A binder at this site on the Hokovirus HKV1 thioredoxin faced a mixed chemical problem: exposed nonpolar side chains lay between acidic helices and loops with accessible backbone groups. The task was to cover the greasy parts without stranding a charge or a hydrogen-bonding group. All structures and binding outcomes here were predicted by computer, not measured.

Target sequence: MYKLVETEEEFEDIVMNGEYDHICINFGTTFCSSCKIFQPIYESVSNMEKYKNIAFLKINMDKVDNVGELYNINKWPTIILLDKGDLKTTYNPYICYDKTLEKFEEYLCILNNDDLVNDSSDDF

Starting binder, 90 residues: SLERKLRRLEREQRSVLRLLARQQGEPSPSAVRISMSIGPDGVEVDVTVTRKLSESKLFYKIVKFYYRMMSRLLKENGIKELIQRINVIN

The predicted pose of the binder on its target:
């Protein structure tokens, strides 16, 4: 499930609290046809059990412009990942009906591989 | 814990500033260094950057954003003093 972030303060609260190790942010605009195509894929992925430890956020830069500026976002949609504070490589989704989901999941594997190998492995 | 949250903000600021530096042709991690000293009376943050990065329009927006978040976090936890210094190197 994703959260529509409607204010800069909401974004600040999420970042400040440190409750999520993995944060995925989808930056879009109101009049973006590629964003509209990507939206149901983003929502579907955000509901998958294997990504339950990722905070999925959506920011419309026409309504909340200060956050996207920090990351110099000038194409839409653009996805960024924060891993315990580390900003990972940005991603512009490839919009191709049967491949878009696959490519987005490949991008997310950067987070899952590191975590699956490493961290919840304080399995004692 | 408060320290863990502060260290997360330190890492985020460093990552974002290093992205800006790379976009401006300075890909070395040494273009941005951040250190944070957490003490009983307050927190001191040293942000050390290249002159080129310090002259970027976006640099001060990023620094102000993270300063505001750290200040809010400290206030919520009863810490009264946050000192931030910006140090410029070649």
């Amino acid at each position: 499930m994703y959260k529509l972030v409607e204010t800069e303060e909401e974004f600040e609260d999420i970042v400040m609290n440190g409750e999520y190790d993995h944060i995925c942010i989808n930056f879009g605009t109101t009049f973006c046809s590629s964003c509209k195509i990507f939206q149901p894929i983003y929502e579907s992925v955000s509901n998958m059990e294997k990504y339950k430890n990722i905070a999925f956020l959506k920011i419309n830069m026409d309504k909340v412009d200060n956050v996207g500026e920090l990351y110099n976002i000038n194409k839409w949609p653009t996805i960024i990942l924060l891993d315990k504070g580390d900003l990972k490589t940005t991603y512009n989704p490839y919009i191709c009906y049967d491949k878009t989901l696959e490519k987005f999941e490949e991008y997310l594997c950067i987070l899952n591989n590191d975590d699956l190998v490493n961290d919840s492995s304080d399995d004692f | 814990s408060l320290e863990r949250k502060l260290r997360r903000l330190e890492r985020e600021q460093r990552s974002v500033l290093r992205l800006l530096a790379r976009q401006q042709g300075e890909p070395s991690p040494s273009a941005v260094r951040i250190s944070m000293s957490i003490g009983p009376d307050g927190v001191e943050v040293d942000v050390t950057v290249t002159r080129k990065l310090s002259e970027s329009k976006l640099f001060y927006k990023i620094v102000k954003f993270y300063y505001r978040m750290m200040s809010r976090l400290l206030k919520e936890n009863g810490i009264k003093e946050l000192i931030q210094r910006i140090n410029v190197i070649n």

The binder's first helix ran along the target loop from Lys84 to Leu87 and reached Tyr71 and Asn72. Its third helix lay over the target's Val15, Met16 and Leu70, flanked by salt bridges. Each candidate was built on the working design, the best so far, and compared with it.

Entry: R8L+V16A+K80P, a large predicted regression. No reliable pose emerged. The binder's Arg8 had paired with the target's Asp21, hydrogen-bonded to the Tyr20 backbone and rested on Lys84; leucine could supply neither polar interaction. Alanine shortened binder Val16, which had touched target Tyr71, while Lys80 sat in a loop without lasting contact. The swaps could not be judged separately, and all were dropped.

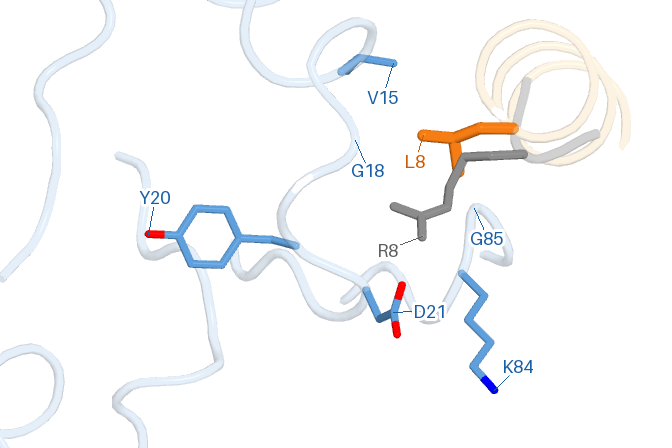
R8L near target Tyr20, Asp21 and Lys84, with the old side chain gray, the new one orange and target residues blue. Throughout, dashed lines are the polar contacts of just the one model drawn; the text goes by what most predictions agree on, which may be fewer bonds.

As a result of K5N+E12R, predicted affinity fell sharply, and the binder could not be placed with confidence. In its first helix, Lys5 had only grazed the target's Met16 and Asn17, whereas Glu12 had lain against Gly85, bonded backbone to backbone. Arginine may have been awkward so close to the target, but it was not tested alone. The pair was discarded.

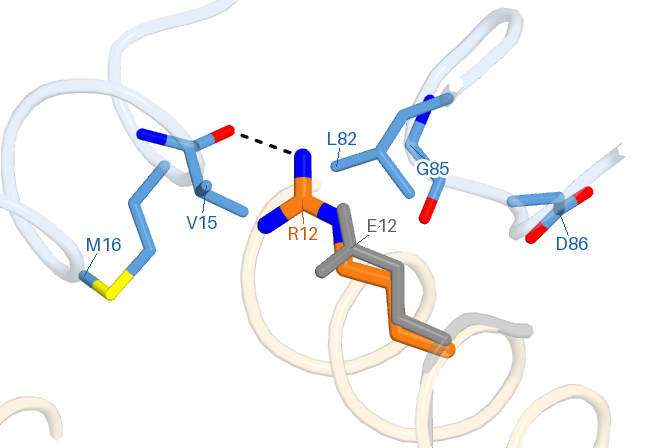
E12R beside target Val15, Leu82 and Gly85.

Swapping in S37R gave a stronger predicted binder, which became the working design. Neither serine nor arginine at this position in the binder's first strand held a contact with the target, so the interface offered no explanation.

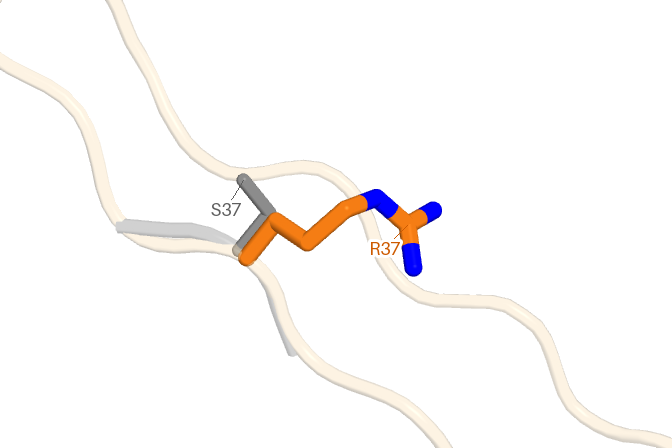
S37R, with no target residue near enough to draw.

Entry: E12D+V16I, a steep computed regression, not kept. The pose became uncertain. Aspartate pulled the charge of binder Glu12 closer to the backbone that met target Gly85, and isoleucine enlarged binder Val16 against target Tyr71 while retaining its branching. Either might have fitted poorly.

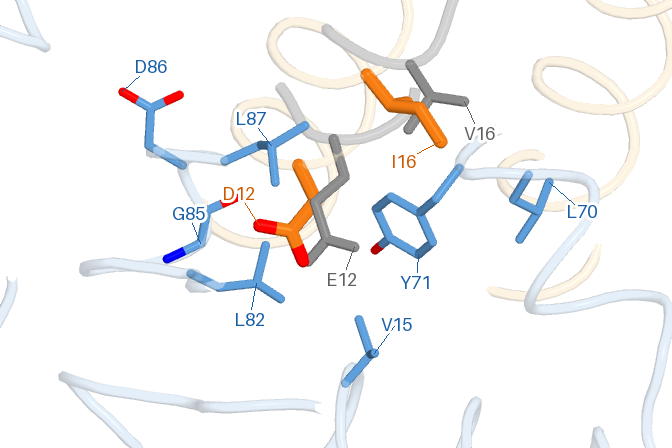
E12D+V16I near target Tyr71, Gly85 and Leu87.

With R8V+E12M+V16M, predicted affinity increased, and this candidate became the working design. The binder's Val8 still rested on target Lys84, though arginine's bonds to Gly18, Tyr20 and Asp21 were gone. Binder Met12 kept the backbone bond to target Gly85 and added packing on Val15, while binder Met16 covered target Leu70 as well as Tyr71. The binder's Lys5 also gained a hydrogen bond to the backbone of the target's own Met16. Flexible, nonpolar methionines plausibly suited this greasy surface, although no single swap could take the credit.

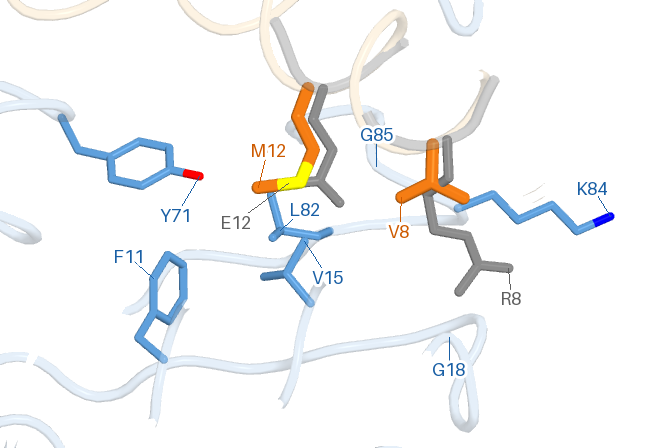
E12M and R8V among target Phe11, Val15, Lys84 and Gly85.

Swapping in R22I+M69R+L73W left a much weaker predicted binder with no dependable pose, and it was set aside. Binder Arg22 had touched target Phe124. In the third helix, Met69 had packed on the target's Glu12, Val15 and Met16, and Leu73 had brushed that same Met16. A charge on this largely nonpolar patch, or a bulky indole beside it, could have been responsible.

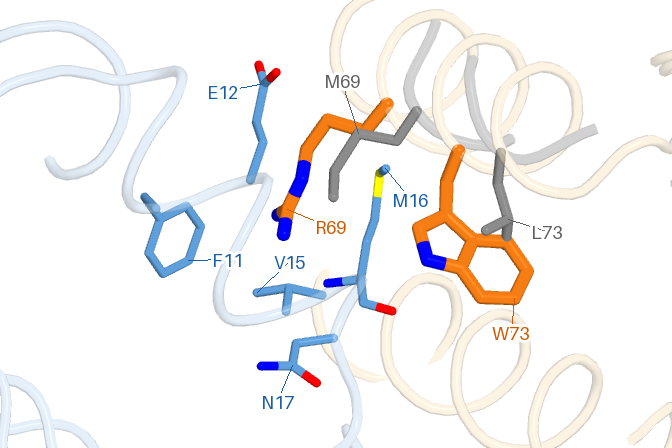
M69R and L73W laid onto the earlier design's pose, near target Glu12, Val15 and Met16.

Entry: R72V, a predicted regression, not carried forward. In the third helix, binder Arg72 had formed salt bridges with the target's Glu12 and Asp13 and lain against Met16. Short, neutral valine kept none of these, and binder Lys5 lost its hydrogen bond too. Those losses may have contributed, though the comparison did not establish that a positive charge was required.

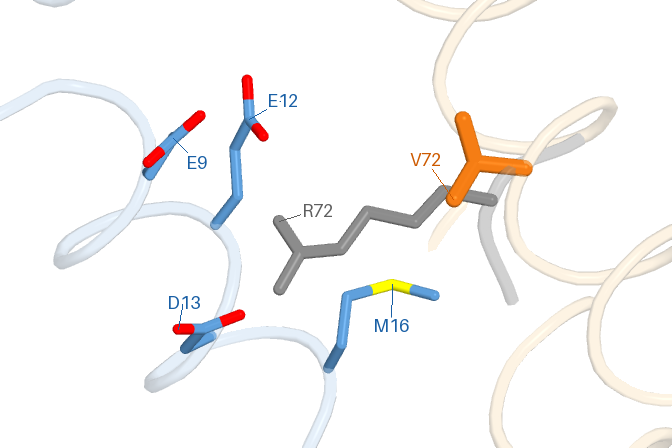
R72V facing target Glu12, Asp13 and Met16.

As a result of V8A+S71K, modelled affinity dropped heavily, and the working design stayed. Binder Ala8 no longer reached target Lys84, and position 71 in the third helix had no steady contact before or after. The pose shifted: binder Ile62 met target Leu70, but Lys5, Met12 and Ser15 lost hydrogen bonds to the target's backbone.

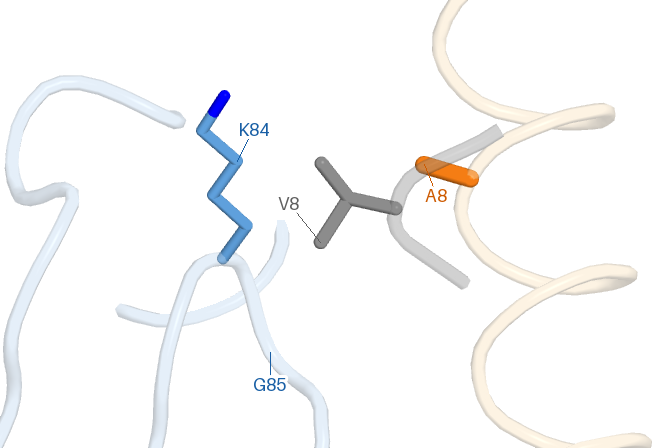
V8A beside target Lys84 and Gly85.

Swapping in V8A+L19M produced a far weaker predicted binder, which was rejected. Binder Met19 packed on target Leu87 as leucine had, but Ala8 again fell short of Lys84. The binder's Lys5 and Met12 lost their hydrogen bonds and Ser15 left target Asp86, while Arg11 paired with Asp86 and Ile62 met Leu70. The shared alanine was the likelier cause in both candidates, perhaps because valine had steadied the helix against the loop, but it was never isolated.

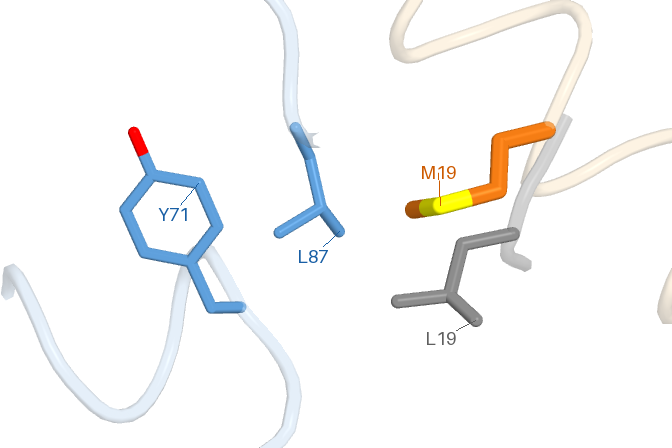
L19M near target Tyr71 and Leu87.

Entry: S15N, a computed regression, also dropped. In the first helix, binder Ser15 had hydrogen-bonded to the backbone of target Gly85 and Leu87; asparagine engaged only Asp86. Binder Val8 came off Lys84, and Lys5 and Met12 lost their hydrogen bonds, although Arg11 and Ile62 picked up contacts with the target's Asp86 and Leu70. The larger amide seemed to displace the helix from a loop where a small hydroxyl had fitted closely.

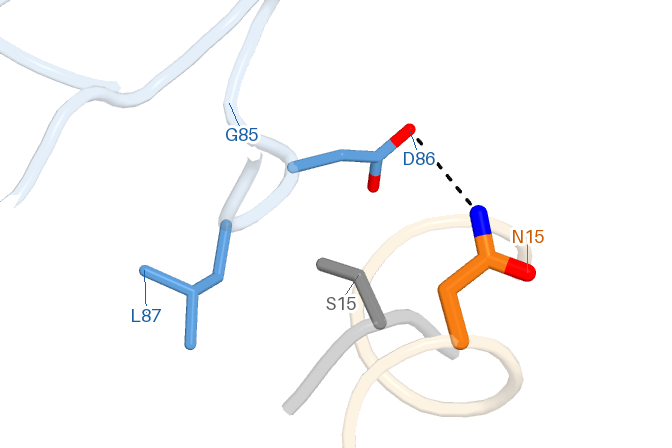
S15N against target Gly85, Asp86 and Leu87.

With L20D, predicted affinity rose, and the swap joined the working design. This position in the binder's first helix had no stable target contact as leucine or aspartate, leaving the gain unexplained.

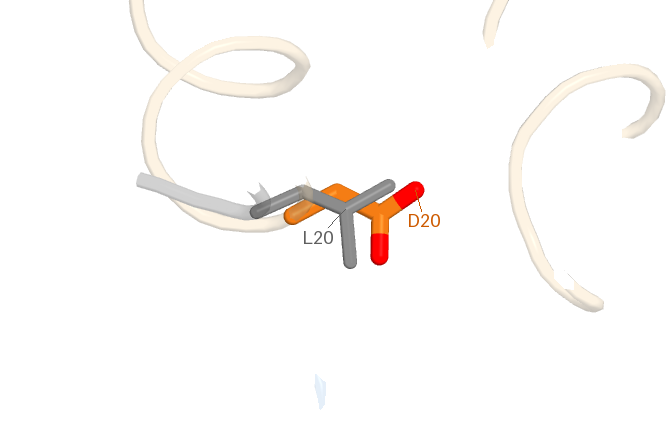
L20D, with no target residue in drawing range.

Swapping in I34V+M36Q yielded a stronger modelled binder, the new working design. Both positions lay in the binder's first strand, off the interface. Elsewhere, binder Arg11 settled on target Asp86, Lys5 and Phe65 lost packing on Met16 and Glu8 respectively, and Ser15 lost its bond to Gly85. Any benefit was presumably indirect and could not be assigned to either swap.

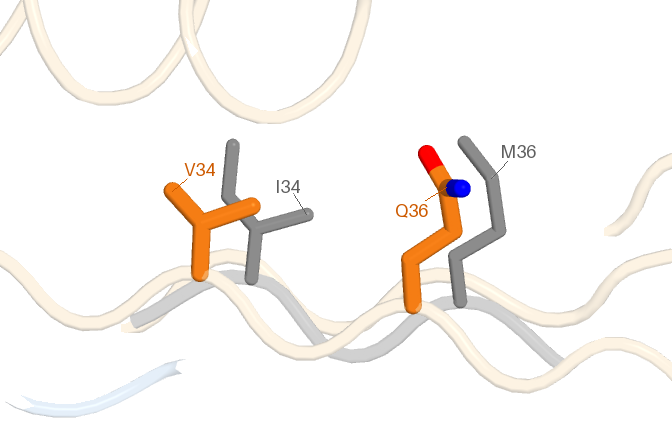
I34V+M36Q, with no target residue close enough to show.

Entry: P29A, essentially no predicted change, so proline stayed. Neither residue in this binder loop held onto the target, and the ring's rigidity appeared dispensable.

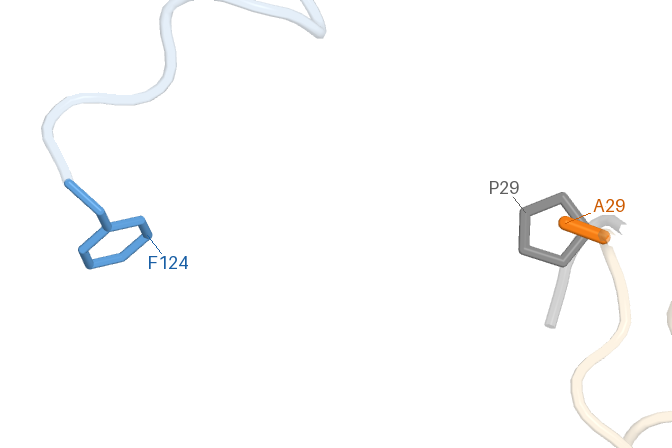
P29A with target Phe124.

After R7A, computed affinity held about level, and the swap was not adopted. Binder Arg7 lay in the first helix but, like its replacement, had no persistent partner on the target.

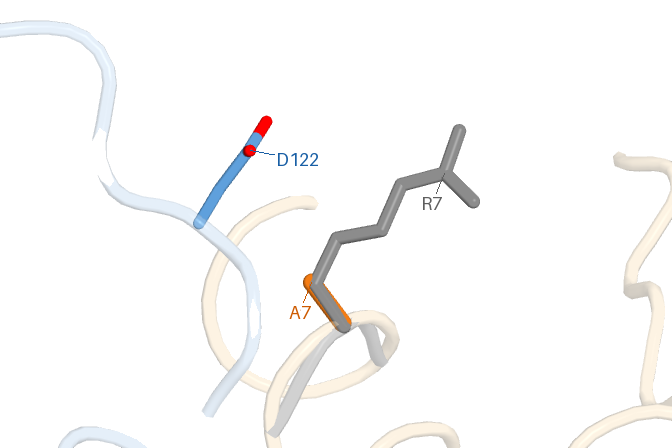
R7A with target Asp122.

Swapping in L58M left predicted binding much like that of the working design, which kept leucine. In the third helix, binder Leu58 had packed on target Asn72, and methionine packed on Leu70 instead, apparently an even trade.

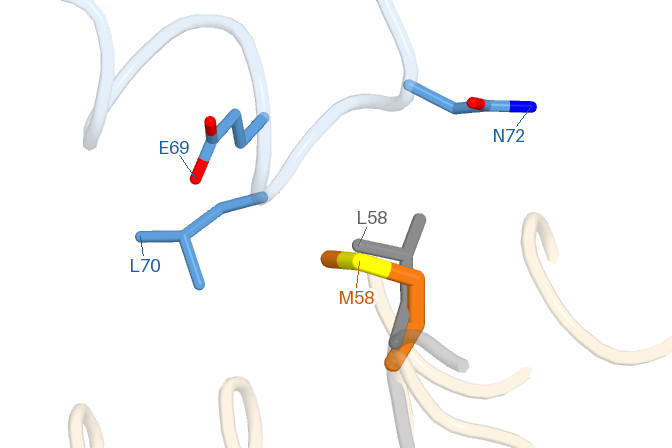
L58M near target Glu69, Leu70 and Asn72.

Entry: E76L, no appreciable computed change, not retained. Both side chains at this third-helix position only skimmed target Met16, so leucine probably buried little. Binder Arg72 regained a salt bridge to target Glu12 without evident benefit.

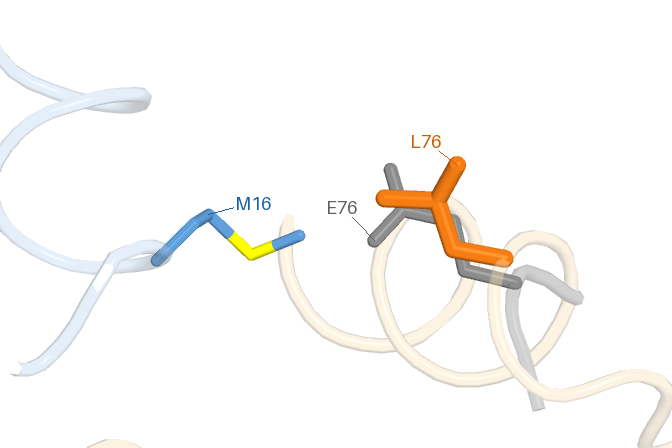
E76L beside target Met16.

With E76W, predicted affinity again held, and glutamate remained. Tryptophan lost even the glancing contact with target Met16, while binder Arg72 again paired with target Glu12. Extra nonpolar bulk seemed to find no use at this edge.

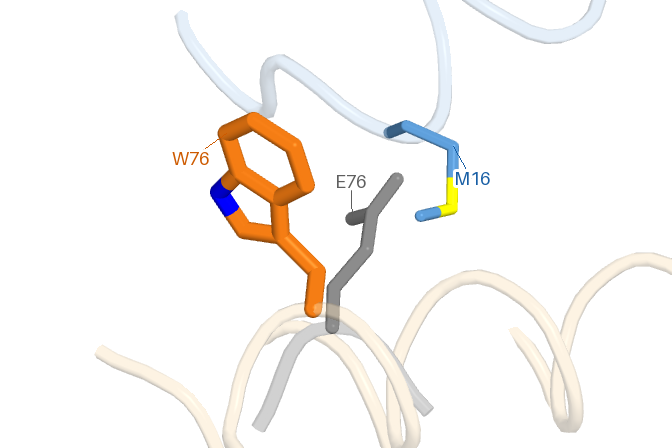
E76W near target Met16.

Swapping in R72D gave about the same predicted binding, and it was not kept. Aspartate gave up the binder's salt bridge to target Asp13 and its packing on Met16. Binder Lys5 and Met12 lost hydrogen bonds and Met69 left target Val15, while Lys5 and Ser15 gained packing on Met16 and Asp86. The contacts did not explain why aspartate was tolerated when valine, in an earlier working design, had not been. The salt bridge therefore could not be called essential.

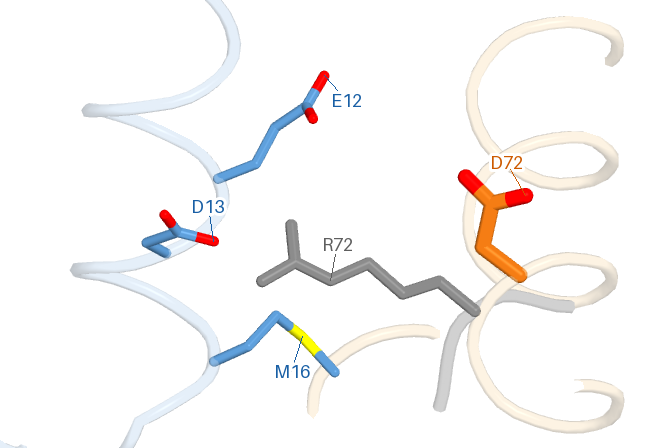
R72D facing target Glu12, Asp13 and Met16.

Entry: R4Y, little predicted change, so arginine stayed. Near the start of the first helix, binder Arg4 had formed a salt bridge with target Asp21. Tyrosine hydrogen-bonded to the same carboxylate and packed on Lys84, which may have compensated for the lost charge.

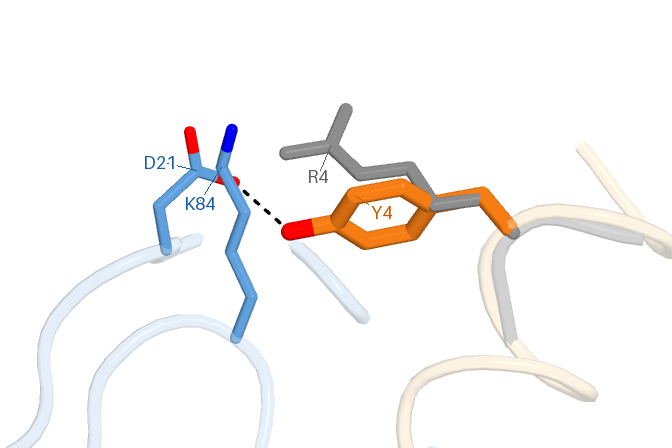
R4Y near target Asp21 and Lys84.

The best design overall carried R8V+E12M+V16M+L20D+I34V+M36Q+S37R. It was predicted to bind far better than the starting binder, with a confidently modelled interface.

Final binder: SLERKLRVLERMQRSMLRLDARQQGEPSPSAVRVSQRIGPDGVEVDVTVTRKLSESKLFYKIVKFYYRMMSRLLKENGIKELIQRINVIN

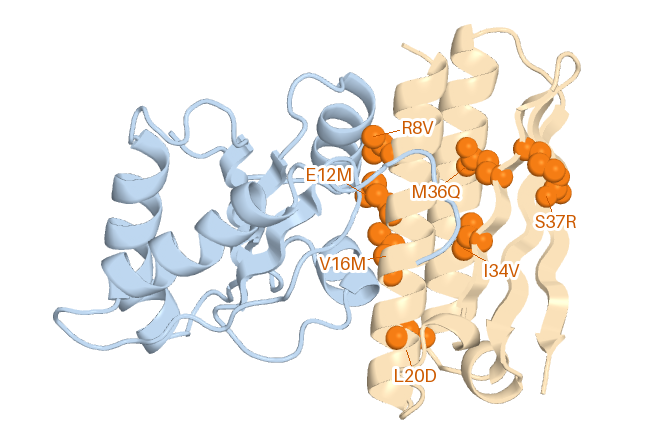
The final complex, with the target pale blue, the binder pale orange and side chains changed from the start shown as orange spheres.

For this target, the predictions favored a first helix fitted closely to the Lys84 to Leu87 loop: valine at binder position 8 against Lys84, a small hydroxyl at 15 bonding to Asp86 and the Leu87 backbone, and leucine at 19 over Tyr71 and Leu87. They favored flexible nonpolar side chains in the center, on the evidence of a combined swap, with binder Met12 on the target's Phe11, Val15 and Gly85 and binder Met16 on Leu70 and Tyr71.

The binder's third helix completed the nonpolar cover with Phe65 on target Leu70 and Met69 on Val15 and Met16. At the rim, binder Arg4, Lys61, Arg68 and Arg72 met target acids, though positions 4 and 72 each tolerated a substitute and the others went untested. The predictions disfavored asparagine at 15 and valine at 72 directly. Alanine at 8, arginine or aspartate at 12 and arginine at 69 were also suspect, but only from combined swaps. Added nonpolar bulk at 76 brought no computed gain, whereas several swaps away from the interface did, for reasons the contacts left open.